Scientist: The target is cytidine deaminase from Bacteroidota, with this sequence: MARKKIIKLILNEYAGPEELSDEDQKLLIEAMHAGSHAYSPYSDFPVGAALRLDTGEIIRGNNRENASFPVSICAEHTAVACAGANYPESVITTIAICARKGKDFTDMPVSPCGKCRQVLSEEEDRAGRKIRVILYGKSRIYVIDGIENLLPLRFSSSALRT

The starting minibinder has this sequence: GLRSRRRFYYKSKKALKNPEFLKAWKEYLKKHKLDEKDAEKMFKILLSKNFSDKDEKFLEDNKGLFFHLFFFFYRYFDDNGDDFDDLFDFFFD

Computed backbone of the complex, before any changes:
């Protein structure tokens, strides 16, 4: 007999940035700024990301599109890769993400793509710490504590250990 | 730079002369319990960028007001990419 298994995914919803902490508001603004420098000539969908390290450092990223689409790098991945390259001992605590359609920020939050969810999942496993994810939209903001709330039944490094 | 900060400053002052925008501004200040004199003081400090020790303390003590001003004017200017860069430079350059 098959048994049903229920997995709960939890997020916190906010009406606007004024409901966030001062630190989260600053991080969100850094993500917005990063997105203004994105390279998105093919999609016209610039995305900005900003992450905070446990040291307080803020690292920004934006999407870098390529005519060969599989070569494109998402905003979250550029930020995480930069953090790892420049601060390999540091732990990512928070990442803020925002997207535009052309000049205008999206009305609803845009979630990371599956590839970028896996990038954040690996970072959680490496550091042994959950990442708080802030997803911005003009109408709503989602705050998600830990990637398991975005990527259920995820592939993790534990599947590869002997 | 100074040119982008001046562009934002003059656009914001011109916007506040519009009666509907001024009403929205006053309502925003009231809703969030923000002091209009403090808002004007912060605006002048950010324009000049000649931060005395007093100015730096004021900015540190009023981070909440700083973010409210950014997000209020952001909603006014969000339809123009050049306006966003000027807004950002005014608050963060």
């Amino acid at each position: 007999m098959a048994r049903k298994k229920i997995i709960k995914l939890i997020l916190n919803e906010y009406a606007g940035p004024e409901e966030l902490s001062d630190e989260d508001q600053k991080l969100l603004i850094e993500a917005m700024h990063a997105g203004s420098h994105a390279y998105s000539p093919y999609s016209d969908f610039p995305v900005g990301a900003a992450l905070r390290l446990d040291t307080g450092e803020i690292i920004r990223g934006n999407n870098r599109e390529n005519a060969s689409f599989p070569v494109s790098i998402c905003a979250e991945h550029t930020a995480v890769a930069c953090a790892g390259a420049n601060y390999p001992e540091s732990v990512i605590t928070t990442i803020a993400i925002c997207a535009r359609k052309g000049k205008d920020f999206t009305d609803m939050p845009v979630s990371p793509c599956g590839k970028c969810r896996q990038v954040l999942s690996e970072e959680e496993d490496r550091a042994g710490r959950k990442i708080r994810v802030i997803l911005y939209g003009k109408s709503r903001i989602y705050v998600i504590d830990g990637i398991e709330n975005l990527l259920p039944l995820r592939f993790s490094s534990s599947a590869l250990r002997t | 730079g100074l040119r982008s900060r001046r562009r934002f400053y003059y656009k914001s002052k011109k916007a506040l002369k519009n009666p509907e925008f001024l009403k929205a501004w006053k309502e925003y200040l009231k809703k969030h319990k923000l002091d209009e004199k403090d808002a004007e003081k912060m605006f002048k400090i950010l324009l000049s960028k000649n931060f005395s020790d007093k100015d730096e303390k004021f900015l540190e003590d009023n981070k909440g007001l700083f973010f409210h001003l950014f997000f209020f004017f952001y909603r006014y200017f969000d339809d123009n990419g050049d306006d966003f860069d000027d807004l950002f430079d005014f608050f963060f350059d």

Colleague: The structures and the effects of every change are inferred by computation, not measured.

Scientist: After G64M, is the binder predicted to attach better than before?

Colleague: No, less well, so the starting design remains the incumbent. Binder Gly64, in helix 5, only grazes the target's Asp22, and with methionine there is no reliable model of the complex. A long side chain may be hard to accommodate there.

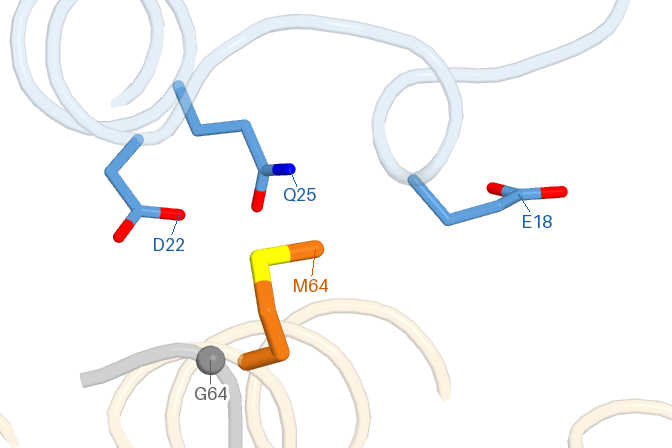
G64M is shown with target Glu18, Asp22 and Gln25, with the old side chain gray, the new one orange and target residues blue. Dashes in these pictures mark polar contacts in a single prediction; the description keeps to bonds found in a majority of the models.

Scientist: Is predicted binding diminished in the D55E variant?

Colleague: Yes, diminished, and the change is dropped. Binder Asp55, in helix 4, has no consistent contact with the target, yet lengthening it by one carbon leaves the binder's placement uncertain. The contacts don't explain this.

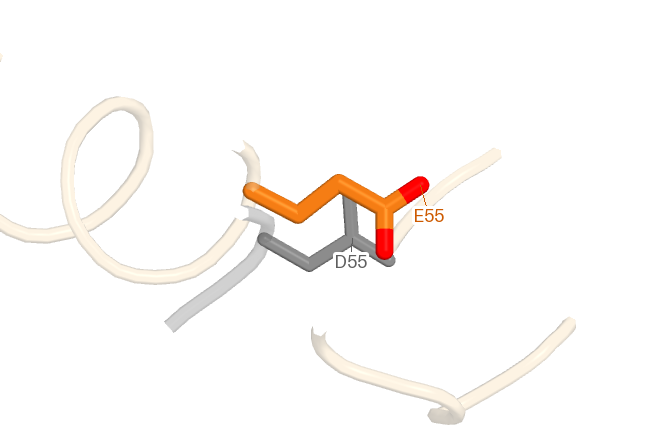
D55E is shown with no target residue near enough to draw.

Scientist: Say whether F67L raises modelled binding.

Colleague: It does, and this variant becomes the incumbent. In binder helix 5, Phe67 lies against target Asp22, Gln25, Lys26 and Ile29, while leucine keeps Asp22 and Gln25. Binder Tyr74 takes over from Phe71 against target Met32, and binder Asp85 gains a salt bridge to target Arg100. The benefit may come from the way the rest of the interface settles.

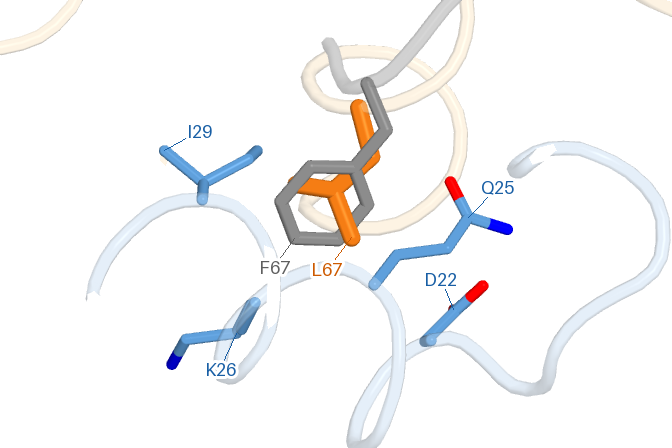
F67L is shown with target Asp22, Gln25, Lys26 and Ile29.

Scientist: Would F71R help or hurt the predicted interaction?

Colleague: Hurt, and badly, so phenylalanine stays. Binder Phe71, in helix 5, rests on target Pro17, Gln25 and Ile29. With arginine, no convincing bound arrangement emerges, probably because a charged group is poorly suited to this largely nonpolar patch.

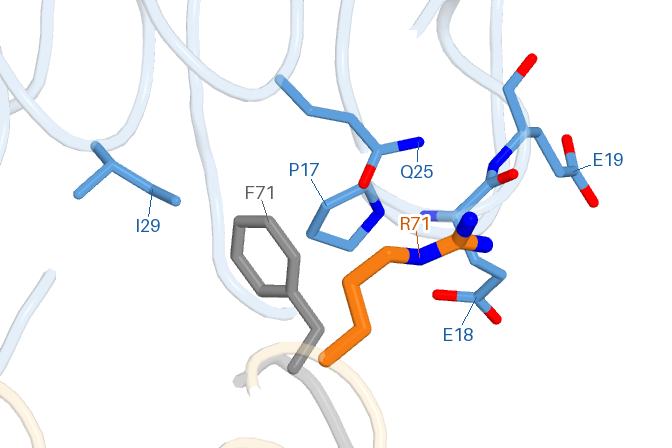
F71R is laid onto the earlier design's pose, with target Pro17, Glu18, Glu19, Gln25 and Ile29.

Scientist: After L67A, is the binder expected to attach better?

Colleague: No, less well, so leucine stays. Binder Leu67 touches target Asp22 and Gln25, whereas the alanine variant cannot be placed with confidence. A lone methyl group is probably too short to maintain that packing.

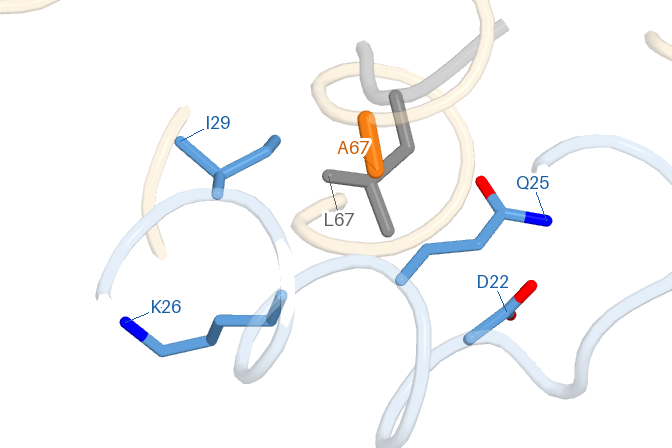
L67A is shown with target Asp22, Gln25, Lys26 and Ile29.

Scientist: Is computed binding diminished in the G81N variant?

Colleague: Yes, greatly, and the incumbent stands. Binder Gly81 sits in a loop that just brushes target Lys103 and Asp104. Asparagine leaves the complex poorly defined. The loop may need backbone angles that glycine adopts most easily, or it may lack room for a side chain.

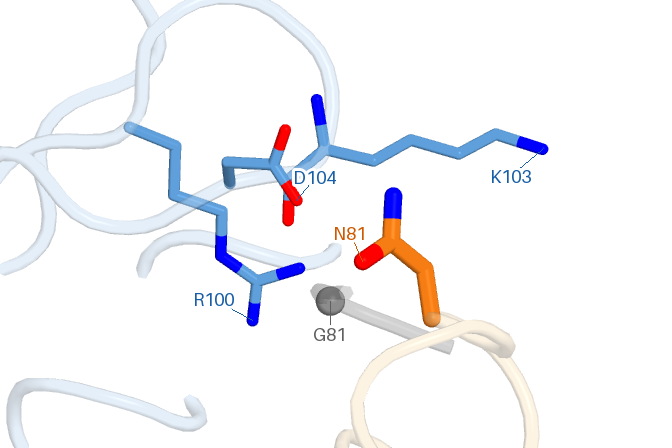
G81N is laid onto the earlier design's pose, with target Arg100, Lys103 and Asp104.

Scientist: Say whether D78M raises predicted binding.

Colleague: It does, and Met78 joins Leu67 in the incumbent. Binder Asp78, in helix 5, forms a salt bridge with target Lys138. Methionine gives that up to lie against target Asp104, which also gains a hydrogen bond from binder Tyr74. Asp78 is close to that same acidic residue in the starting design, so removing repulsion and adding packing may outweigh the lost bridge.

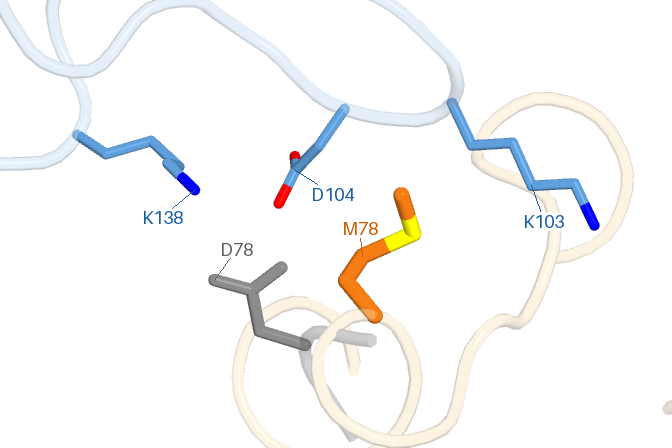
D78M is shown with target Lys103, Asp104 and Lys138.

Scientist: Would Y74W help or hurt the modelled interaction?

Colleague: Hurt, so tyrosine stays. Either ring at this helix 5 position meets target Met32 and Phe105, but tryptophan hydrogen-bonds to target Tyr136 instead of Asp104. Binder Met78 also leaves Asp104 for target Lys138, while binder Tyr28 gains contact with target Glu18. The new contacts apparently fail to make up for those lost at Asp104.

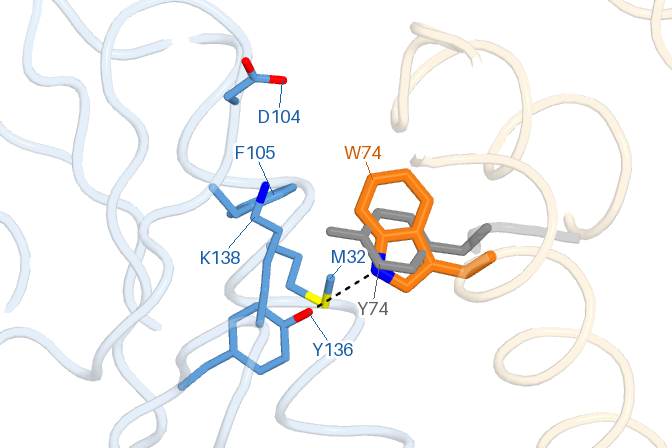
Y74W is shown with target Met32, Asp104, Phe105, Tyr136 and Lys138.

Scientist: After F71Y, is the binder predicted to attach better?

Colleague: No, less well, and the change is dropped. Binder Tyr71 keeps phenylalanine's contacts with target Pro17, Gln25 and Ile29, and adds a hydrogen bond to the Gln25 backbone. Taking the hydroxyl out of water may cost more than that bond returns. Together with the arginine result, this suggests a preference for a nonpolar side chain.

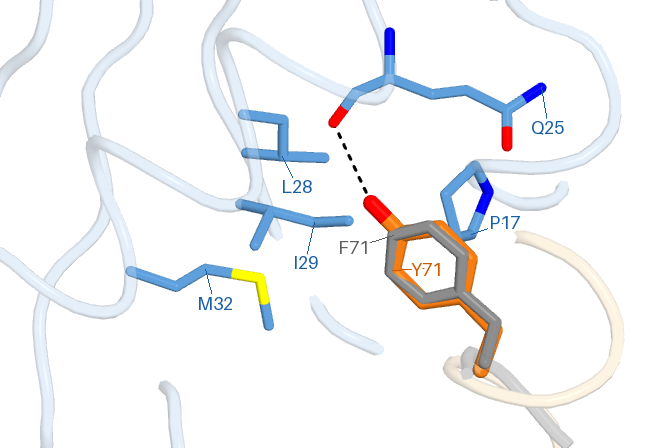
F71Y is shown with target Pro17, Gln25, Leu28, Ile29 and Met32.

Scientist: Is expected binding diminished in the L67Y variant?

Colleague: No, it is about the same, and the incumbent keeps leucine. Binder Leu67 by now touches target Lys26 as well as Asp22 and Gln25. Tyrosine adds target Ile29, and binder Phe71 regains target Met32. A ring can evidently fit here, but its extra contacts bring no clear advantage.

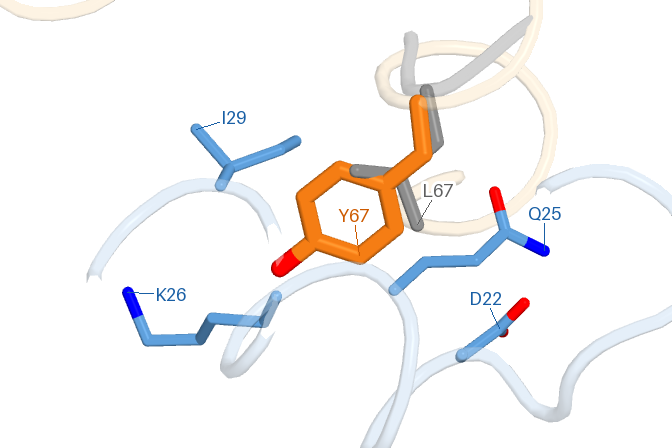
L67Y is shown with target Asp22, Gln25, Lys26 and Ile29.

Scientist: Say whether F70Y raises computed binding.

Colleague: It doesn't; it lowers it sharply, so phenylalanine stays. Binder Phe70, in helix 5, presses against target Ile29, and the tyrosine variant has no dependable position on the target. The added hydroxyl may be too bulky or too polar for this spot.

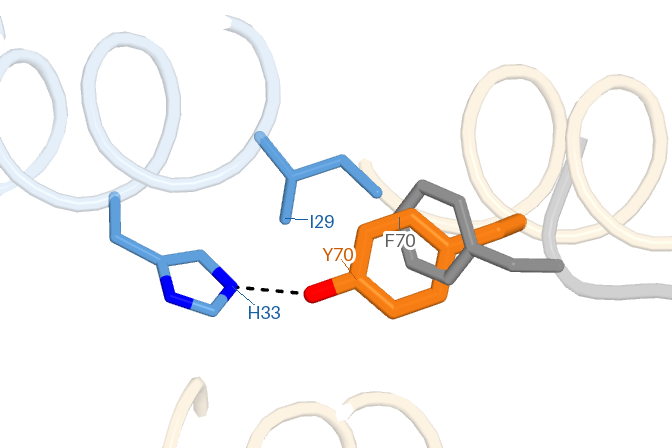
F70Y is shown with target Ile29 and His33.

Scientist: Would H68K help or hurt the predicted interaction?

Colleague: Help, and the change is carried forward. Binder His68, in helix 5, hardly reaches target Glu18. Lysine lies along Glu18 and forms a salt bridge with target Asp22, so a long, positive side chain seems to suit this acidic patch. Binder Tyr28 also gains contact with Glu18, and binder Phe71 with target Leu28.

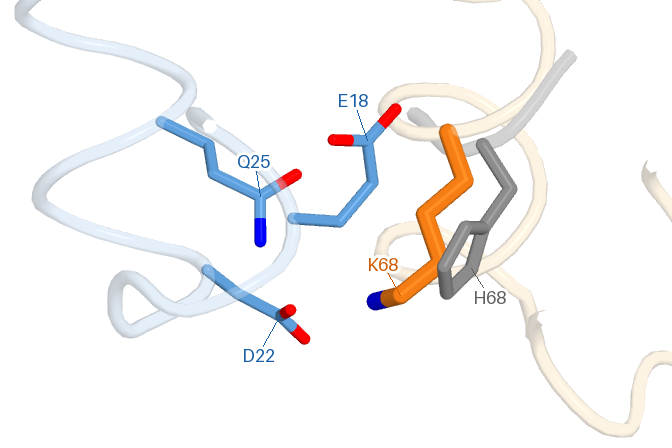
H68K is shown with target Glu18, Asp22 and Gln25.

Scientist: After L16R, does the binder attach better in the predictions?

Colleague: No, about as before, so the incumbent stands. Neither leucine nor arginine at this position in binder helix 1 makes a lasting contact with the target, which probably explains the indifference.

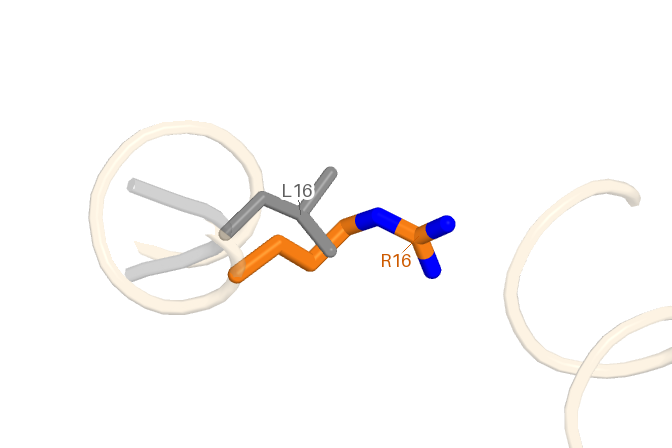
L16R is shown with no target residue near enough to draw.

Scientist: Is modelled binding diminished in the H32Y variant?

Colleague: No, it is essentially unchanged, and histidine stays. Binder His32, in helix 2, leans on target Glu18, and tyrosine does likewise. Either ring seems sufficient for that contact.

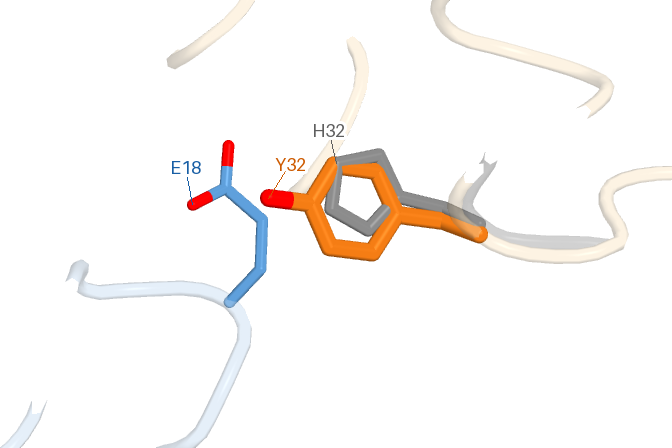
H32Y is shown with target Glu18.

Scientist: Say whether F70L raises expected binding.

Colleague: It doesn't; it lowers it greatly, and the change is dropped. Leucine still reaches target Ile29, but binder Tyr74 loses its hydrogen bond to target Asp104, and binder Phe84 loses target Met32 and His33. In exchange, binder Phe71 meets Met32, while target Lys103 gains packing from binder Met78 and a salt bridge from binder Asp83. Given the tyrosine result too, an unmodified phenyl ring may be what holds the surrounding interface in place.

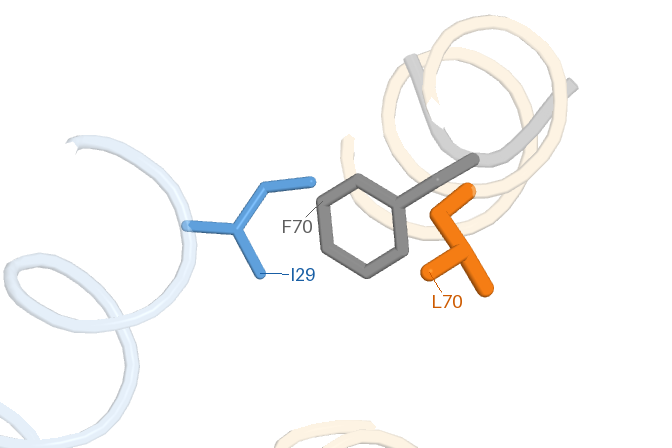
F70L is shown with target Ile29.

Scientist: Would G64S help or hurt the computed interaction?

Colleague: Neither, really, so glycine stays. Binder Ser64 hydrogen-bonds to target Asp22, which glycine only skims, but that bond may merely replace one with water. Set beside methionine, this suggests the position tolerates small residues.

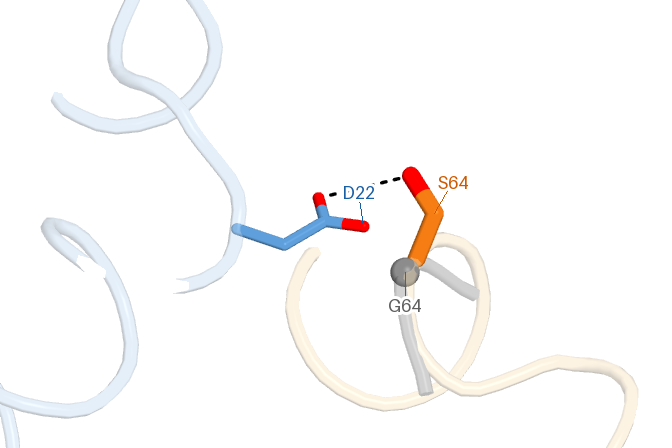
G64S is shown with target Asp22.

Scientist: Which design comes out best overall?

Colleague: The one carrying F67L+D78M+H68K. It is predicted to bind far better than the start, with a confidently modelled interface. Its sequence is: GLRSRRRFYYKSKKALKNPEFLKAWKEYLKKHKLDEKDAEKMFKILLSKNFSDKDEKFLEDNKGLFLKLFFFFYRYFMDNGDDFDDLFDFFFD

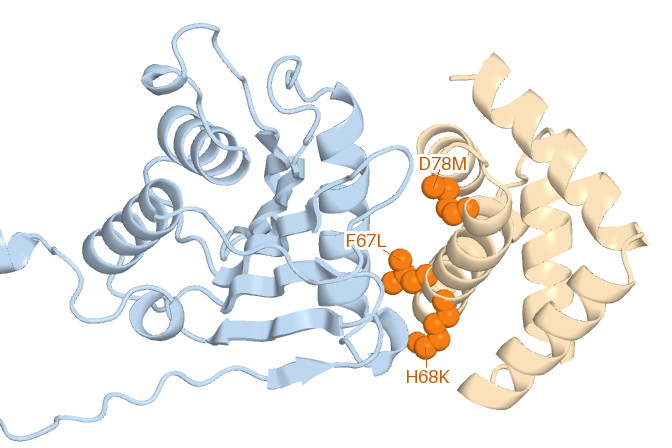
The whole final complex is shown with the target pale blue, the binder pale orange and the side chains changed by F67L+D78M+H68K as orange spheres.

Scientist: What does this target want from a binder?

Colleague: The predictions favor a nonpolar face from binder helices 5 and 6 over the target helix bearing Gln25, Ile29, Met32 and His33. On the binder, they prefer phenylalanine at 70 and 71, and leucine at 67, where tyrosine does about as well. Binder Phe84, Phe88 and Phe92 complete that face, and binder Asp85 pairs with target Ser36 and Arg100, although no variant tests these positions.

Around that core, they favor side chains suited to the target's acidic residues. Binder Lys68 and the untested Arg75 form salt bridges with target Asp22 and Glu18, respectively. Target Asp104 is best met by an uncharged Met78 and a hydrogen bond from Tyr74 on the binder.

The binder changes they disfavor most are arginine at 71, tyrosine or leucine at 70, and asparagine in place of the loop's Gly81. They also argue against methionine at 64, alanine at 67, tyrosine at 71, tryptophan at 74 and, for no evident reason, glutamate at 55. Overall, they favor preserving the phenylalanine core and matching the charges around it over simply adding contacts.